A binder at this site on a reverse transcriptase domain-containing protein from Leptotrichiaceae had to reconcile two kinds of chemistry. A target helix offered small and nonpolar residues interspersed with long, positively charged side chains, while the neighbouring loops presented hydroxyls, charges and backbone hydrogen-bonding groups. All structures and binding effects described here were computed, not measured.

Target sequence: MLTFTITTSTKLASMSLFQDDLLLGSIDVNVKKTHSVNILNQVKSLFEWTGESIQDVKRVIISKGPGSFTGIRIAMSLIKGIFALEKDVEIFSVSELDAIFYPAKDLASIVVSGIDSRKGKIYYNIHENGVKIKDDTIGNIYTLVEELKNTKKSIVFAGDIAYNYREVIETLDTVKISYHKLLVDSKVFYDMFKDNLAQKEDIASIHPYYLEQSQAEREYKGV

The starting minibinder, 64 residues forming two helices joined by a loop: MDFRKMFFDAAVAFLDVVEEEEKKSGKPGYDSDPIHAAFLRLERRFDELMEEHKEYEAAKKRNQ

The two are predicted to dock like this:
């Protein structure tokens, strides 16, 4: 079964192709500009180099974010254009923050998985001993570090927040720093799918995960 | 009835807005009101094309 994985939710454009459990190939590009037209060429190259056809894809795994809203929208548009009329293709999604957590899950008791949103603003979640104790949210890194200051539990920070805010993070006595220069590697999405950590989606109704549409917005819509 | 061509033509229009706004801001991945509006237009176009495709397929079946 041919599985295609892709994310453009961060600065890293990442895509991969699996035949069952076997990685056939991947492209990872840390871009300084938009993911725009280059991503279509990268997709074409991936299938050309592996000798596979887009028509043979049976599963697609994407990130819904959070992250770059523009990047998320580009990846969504690409997937809809390629696969919307394909009858036998299943679409799955993962949270970008969960994809950052997954490779870090055994590095410490507390895992803070985060994406930098500039000026101390971060998207993050928190797991303790493999259990999510803080759902995906927006916060401030300096406030978060202050909240963690008195814990005796081991802590790892994962994602670009680990590097970008390393100076304040290193003030924590129990912290272990994992310097991830790659924000999200989409090969991880296949492993998450195997562990039942990906959500099945309807391609006609799939939308970017807008974390800024918070609990307050959901409560308003629920009224 | 070339869904992919019509949708990717609309997607190019969205990407043109993205490139123009990023050029103005000098920042990759920059979100702006024009980018958001352009994406909403693309999502509407997707829904329209999906509905047109469903109607086209249904009409084909009735004529067989």
């Amino acid at each position: 079964m041919l599985t295609f994985t892709i994310t453009t939710s961060t600065k890293l454009a990442s895509m991969s192709l699996f035949q069952d459990d076997l990685l056939l190939g991947s492209i990872d590009v840390n871009v300084k500009k938009t993911h725009s037209v280059n991503i279509l060429n990268q997709v074409k190259s991936l299938f050309e180099w592996t000798g596979e056809s887009i028509q043979d894809v049976k599963r697609v795994i994407i990130s819904k974010g959070p992250g770059s809203f523009t990047g998320i929208r580009i990846a969504m548009s690409l997937i809809k254009g390629i696969f919307a009329l394909e009858k036998d293709v299943e679409i799955f999604s993962v949270s970008e923050l969960d994809a950052i957590f997954y490779p870090a899950k055994d590095l410490a008791s507390i895992v803070v998985s985060g994406i930098d949103s500039r000026k101390g603003k971060i998207y993050y979640n928190i797991h303790e001993n493999g259990v999510k104790i803080k759902d995906d949210t927006i916060g401030n890194i300096y406030t978060l570090v202050e909240e963690l200051k008195n814990t005796k539990k081991s802590i790892v920070f994962a994602g670009d927040i680990a590097y970008n805010y390393r100076e304040v993070i290193e003030t924590l006595d129990t912290v272990k720093i994992s310097y991830h220069k790659l924000l999200v590697d989409s090969k991880v999405f296949y492993d998450m799918f195997k562990d039942n950590l990906a959500q099945k989606e309807d391609i006609a109704s799939i939308h970017p995960y807008y974390l800024e549409q918070s609990q307050a917005e959901r409560e308003y819509k629920g009224v | 009835m070339d869904f992919r061509k019509m949708f990717f033509d609309a997607a190019v229009a969205f990407l043109d807005v993205v490139e123009e706004e990023e050029k103005k801001s000098g920042k990759p991945g920059y979100d702006s009101d024009p980018i958001h509006a352009a994406f909403l237009r693309l999502e509407r176009r997707f829904d329209e094309l999906m509905e047109e495709h469903k109607e086209y397929e249904a009409a084909k079946k009735r004529n067989q």

The first design carried Lys27→Gln in the binder's loop, where lysine lay near the like charge of target Arg118. On balance, predicted binding was unaffected. Glutamine replaced the apparent repulsion with a hydrogen bond to Arg118, but the starting sequence remained the running best.

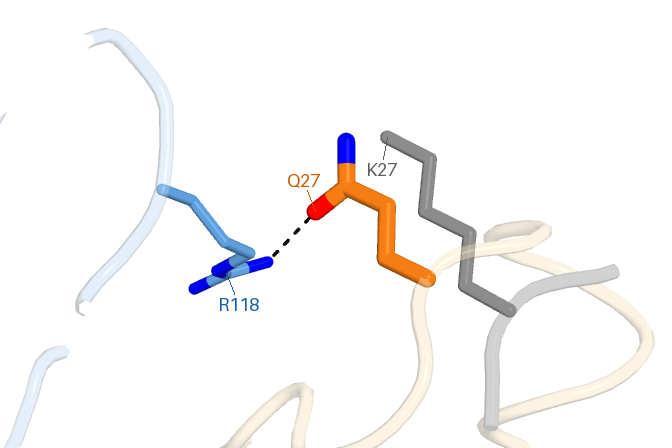
Lys27→Gln beside target Arg118, with the old side chain in gray, the new one in orange and target residues in blue. Only one of the repeated predictions is pictured each time, with dashes for its possible hydrogen bonds; the discussion ignores those that don't recur across predictions.

Glu22→Gln altered a first-helix residue that rested against target Thr34. The change seemed to do nothing for predicted binding and was set aside. Glutamine only grazed target Lys33, Thr34, His35 and Thr70, suggesting that the original contact contributed little.

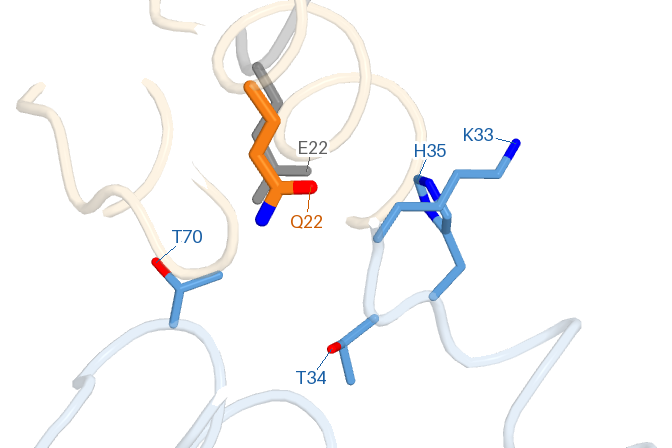
Glu22→Gln with target Lys33, Thr34, His35 and Thr70.

Pro28→Tyr + Phe39→Trp changed a loop proline lying against target Lys32 and Lys33 and a second-helix phenylalanine touching target Arg73 and Pro208. Predicted affinity rose sharply, and this design became the running best. Both new residues kept those partners, and their larger rings plausibly covered the long lysine and arginine side chains better. Binder Gly29 gained a backbone hydrogen bond with target Phe69, and binder Tyr30 gained packing and a hydrogen bond with target Arg118, although binder His36 lost its bond to Arg73. Neither mutation could be credited alone.

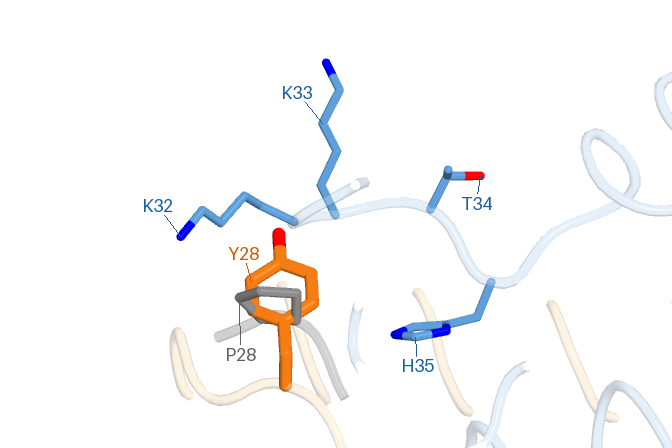
Pro28→Tyr with target Lys32, Lys33, Thr34 and His35.

Asp31→Glu lengthened a loop residue that formed a salt bridge with target Arg73, hydrogen-bonded to Ser214 and touched Phe69 and Ala216. In essence, it left modelled binding as it was, and it was not kept. The salt bridge survived, perhaps explaining the tolerance, while the Ser214 hydrogen bond and that between binder Tyr30 and target Arg118 disappeared.

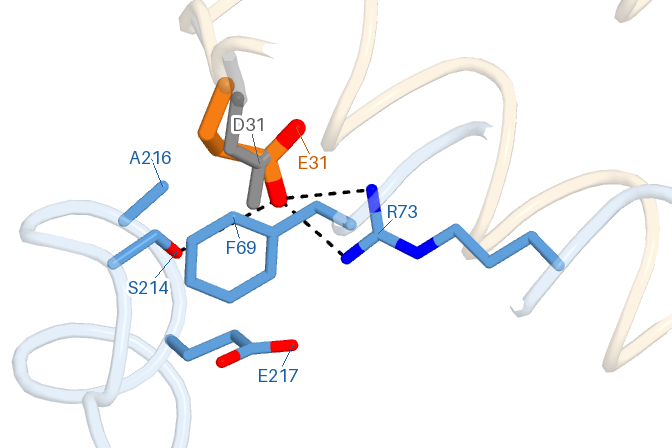
Asp31→Glu with target Phe69, Arg73, Ser214, Ala216 and Glu217.

Tyr30→Gln + Asp31→Trp replaced the same aspartate together with the tyrosine that engaged target Arg118. This design's predicted grip was far looser than the running best's. Glutamine scarcely reached target Thr70, tryptophan kept only target Phe69, and the backbone bond of binder Gly29 vanished. Losing the salt bridge was a likely cost, though the two mutations' effects could not be separated.

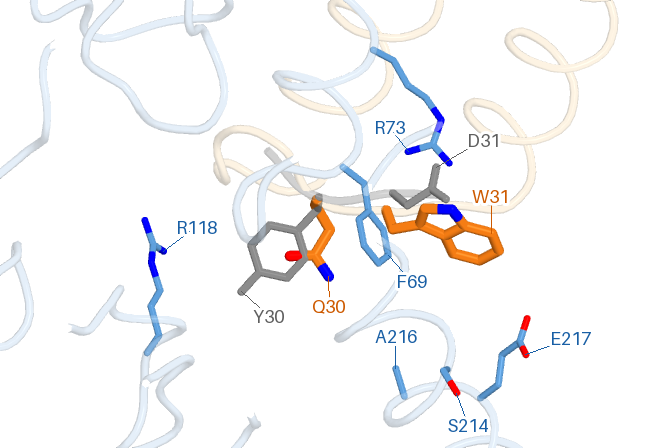
Tyr30→Gln + Asp31→Trp with target Phe69, Arg73, Arg118 and Ser214.

Lys27→Gln was then made in the running best, where lysine had no lasting target contact. The net result was poorer predicted binding. Glutamine again hydrogen-bonded to target Arg118, but binder Tyr30 lost its bond to that residue and binder Gly29 its bond to target Phe69. A rearranged loop may have outweighed the local gain.

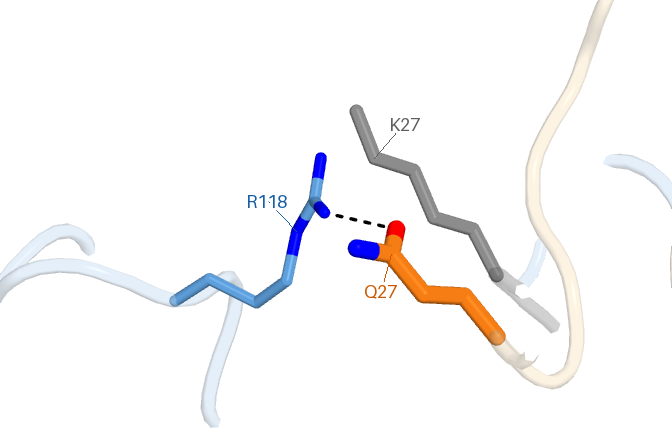
Lys27→Gln beside target Arg118.

Glu22→Gln also returned, with glutamate now only brushing target Lys33 and Thr70. The change appeared to hurt computed binding. Glutamine hydrogen-bonded to target Thr34 and binder Tyr28 gained bonds to target Thr10 and His35, yet the loop's links from Gly29 and Tyr30 to target Phe69 and Arg118 were lost. New hydrogen bonds evidently did not guarantee improvement.

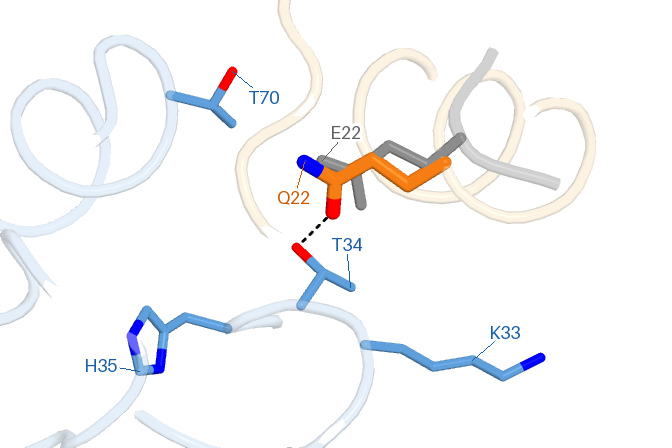
Glu22→Gln with target Lys33, Thr34, His35 and Thr70.

Leu40→Val shortened a second-helix side chain that leaned on target Tyr220. Predicted affinity stayed level, and leucine was retained. Valine still reached Tyr220, so a smaller aliphatic group apparently sufficed.

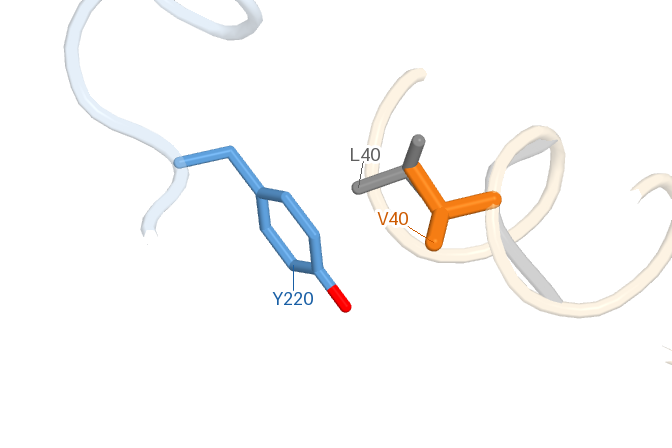
Leu40→Val beside target Tyr220.

Tyr28→His + His36→Met exchanged the tyrosine against target Lys32 and Lys33 and the histidine against target Glu217 and Tyr220. Together they left expected binding essentially unchanged, and the running best stood. The new histidine kept Lys33, while methionine barely met target Arg73. The lost contacts may have been dispensable, or the mutations may have offset each other.

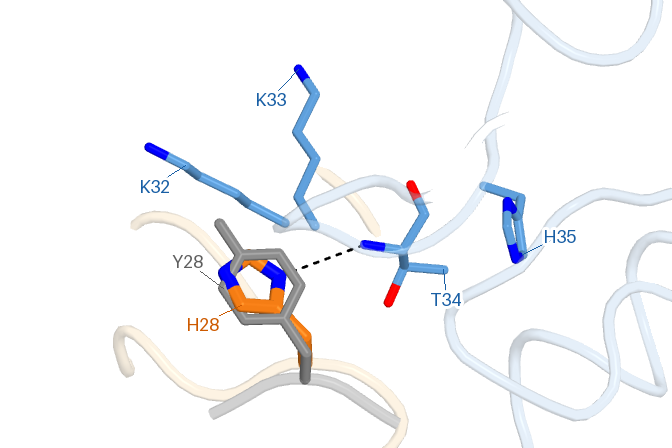
Tyr28→His with target Lys32, Lys33, Thr34 and His35.

Gly29→Leu added a side chain where the binder's backbone bonded to that of target Phe69. The modelled grip became far looser. The backbone bonded to target Thr70 instead, and binder Asp31 lost target Ser214 and Ala216. Glycine permits backbone angles that other residues resist, so leucine probably distorted the loop.

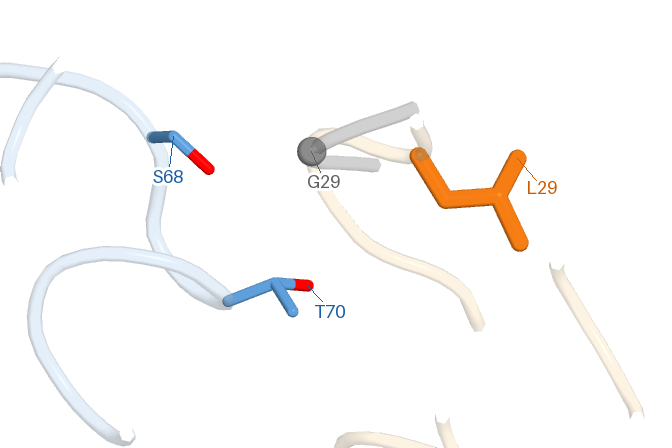
Gly29→Leu with target Ser68 and Thr70.

Met50→Leu altered a second-helix residue lying on target Ala84 and Leu85. Overall, predicted binding was unaffected, and methionine stayed. Leucine touched target Ala204 instead, apparently trading one nonpolar contact for a comparable one.

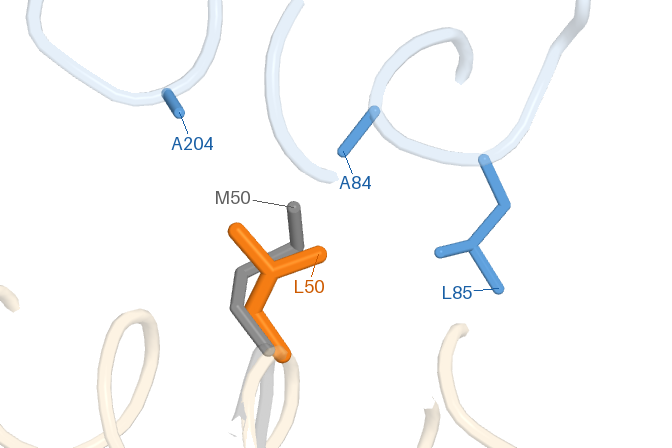
Met50→Leu with target Ala84, Leu85 and Ala204.

Leu40→Tyr placed a ring at the position facing target Tyr220. This seemed to hurt predicted binding. Tyrosine reached target Glu217 and Lys221 as well, but binder Gly29 and Tyr30 lost their links to target Phe69 and Arg118. Since valine had been tolerated, the added bulk may have shifted how the binder sat.

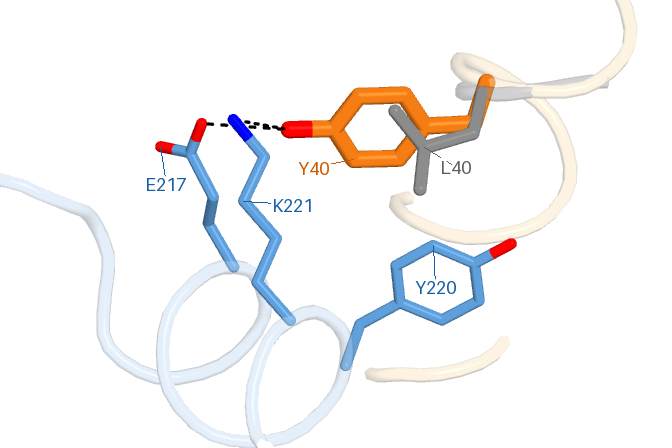
Leu40→Tyr with target Glu217, Tyr220 and Lys221.

Phe46→Gln replaced a second-helix ring that contacted target Lys80, Ala84 and Ala204. Computed affinity went up, making this the running best. Glutamine kept only Lys80, while binder Phe7 took over target Ala84 and Leu85 from binder Phe3. A slimmer, polar side chain may have suited the lysine and let the first helix settle differently.

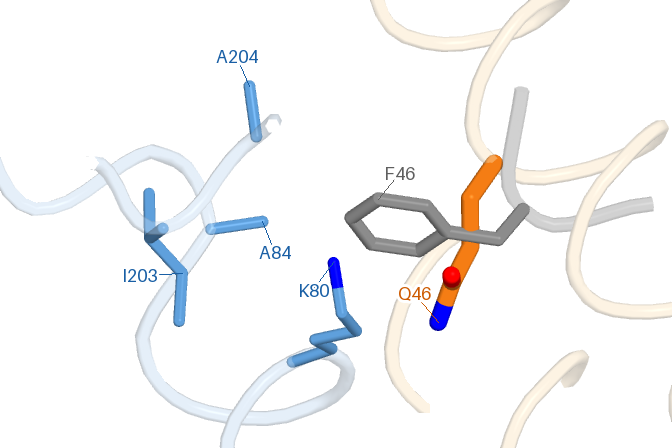
Phe46→Gln with target Lys80, Ala84, Ile203 and Ala204.

Leu42→Phe, one helical turn away, enlarged a residue touching target Ser77. Its effect was to strengthen predicted binding, and it was carried forward. Phenylalanine spanned target Ser77 and Lys80, and binder Ala11 also reached Ser77. The ring plausibly filled the space along the lysine's hydrocarbon stem more completely.

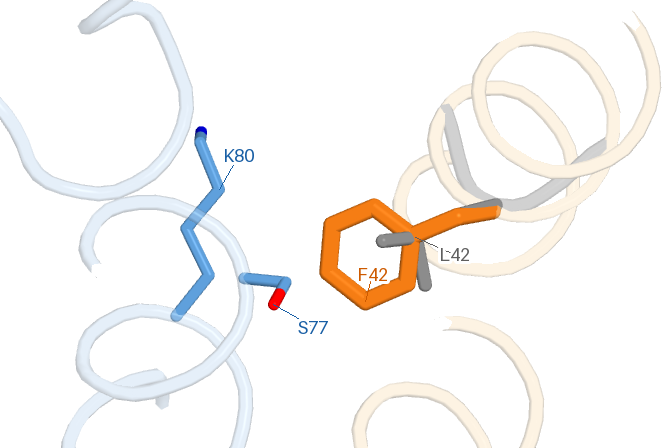
Leu42→Phe with target Ser77 and Lys80.

Glu19→Arg reversed the charge of a first-helix residue that touched target Val37 and bonded through its backbone to target Ser36. The predicted grip was neither tighter nor looser, and glutamate remained. Arginine preserved both contacts, presumably because neither depended on charge.

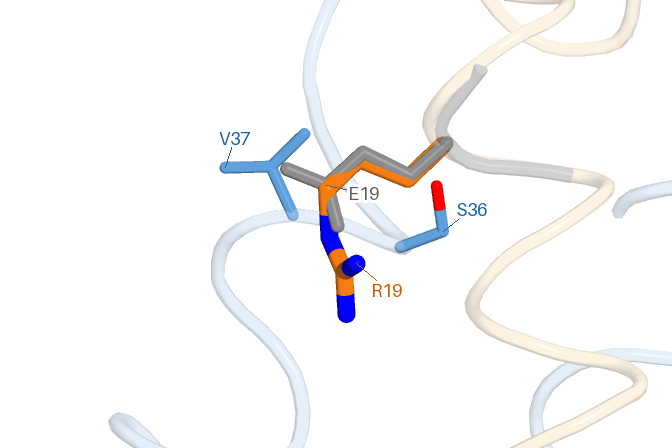
Glu19→Arg with target Ser36 and Val37.

Lys27→Gln was tried again, with lysine now just skimming target Lys33. The result was no appreciable change in predicted binding, and the mutation was not adopted. Glutamine found no stable target partner, consistent with a peripheral position.

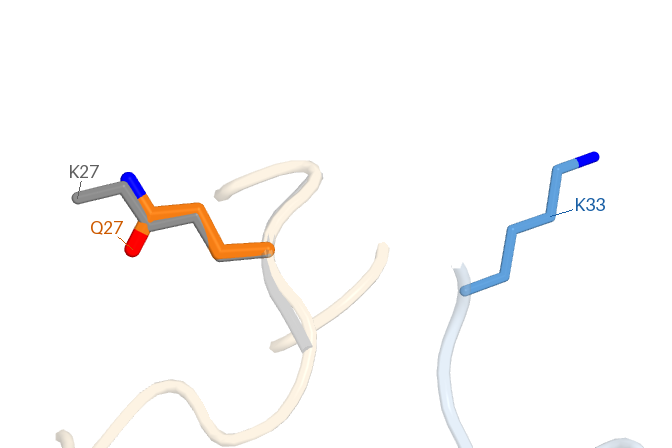
Lys27→Gln beside target Lys33.

The best design overall combined Pro28→Tyr + Phe39→Trp + Leu42→Phe + Phe46→Gln. Its interface was modelled with confidence, and it was predicted to bind far better than the start.

Its sequence: MDFRKMFFDAAVAFLDVVEEEEKKSGKYGYDSDPIHAAWLRFERRQDELMEEHKEYEAAKKRNQ

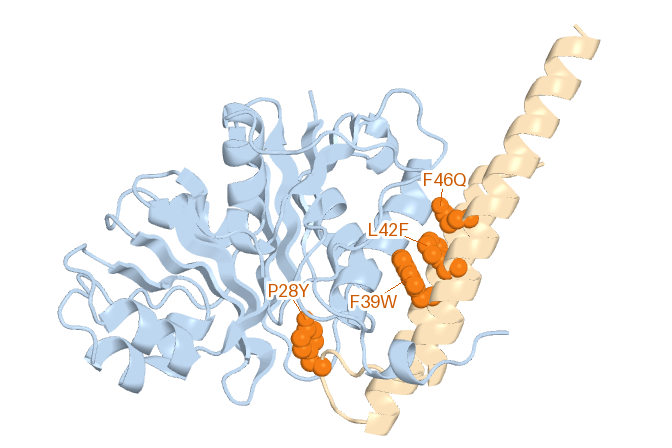
The final complex, with the target in pale blue, the binder in pale orange and side chains that differ from the start as orange spheres.

The predictions favored nonpolar coverage of the target's helical surface. Binder Phe7, Phe8, Phe14, Leu15 and Val18 supplied this from the first helix, although none was varied. In the second, the preferred arrangement placed Trp39 against target Arg73 and Pro208, Phe42 against target Ser77 and Lys80, and glutamine rather than phenylalanine at binder position 46. Trp39 earned its place jointly with binder Tyr28, which in the final model packed and hydrogen-bonded among target Thr10, Lys11, Lys33 and His35.

Elsewhere in the binder, the predictions favored keeping glycine at 29, an acidic residue at 31 alongside Tyr30, and a modest aliphatic side chain at 40. They disfavored leucine at 29, tyrosine at 40 and the paired replacement of residues 30 and 31, while glutamine at 22 or 27 was neutral or harmful depending on the background. Every design predicted to bind worse lost the bond between binder residue 29 and target Phe69, but the final model lacked it too, so the fit of the whole loop probably mattered more than any single hydrogen bond.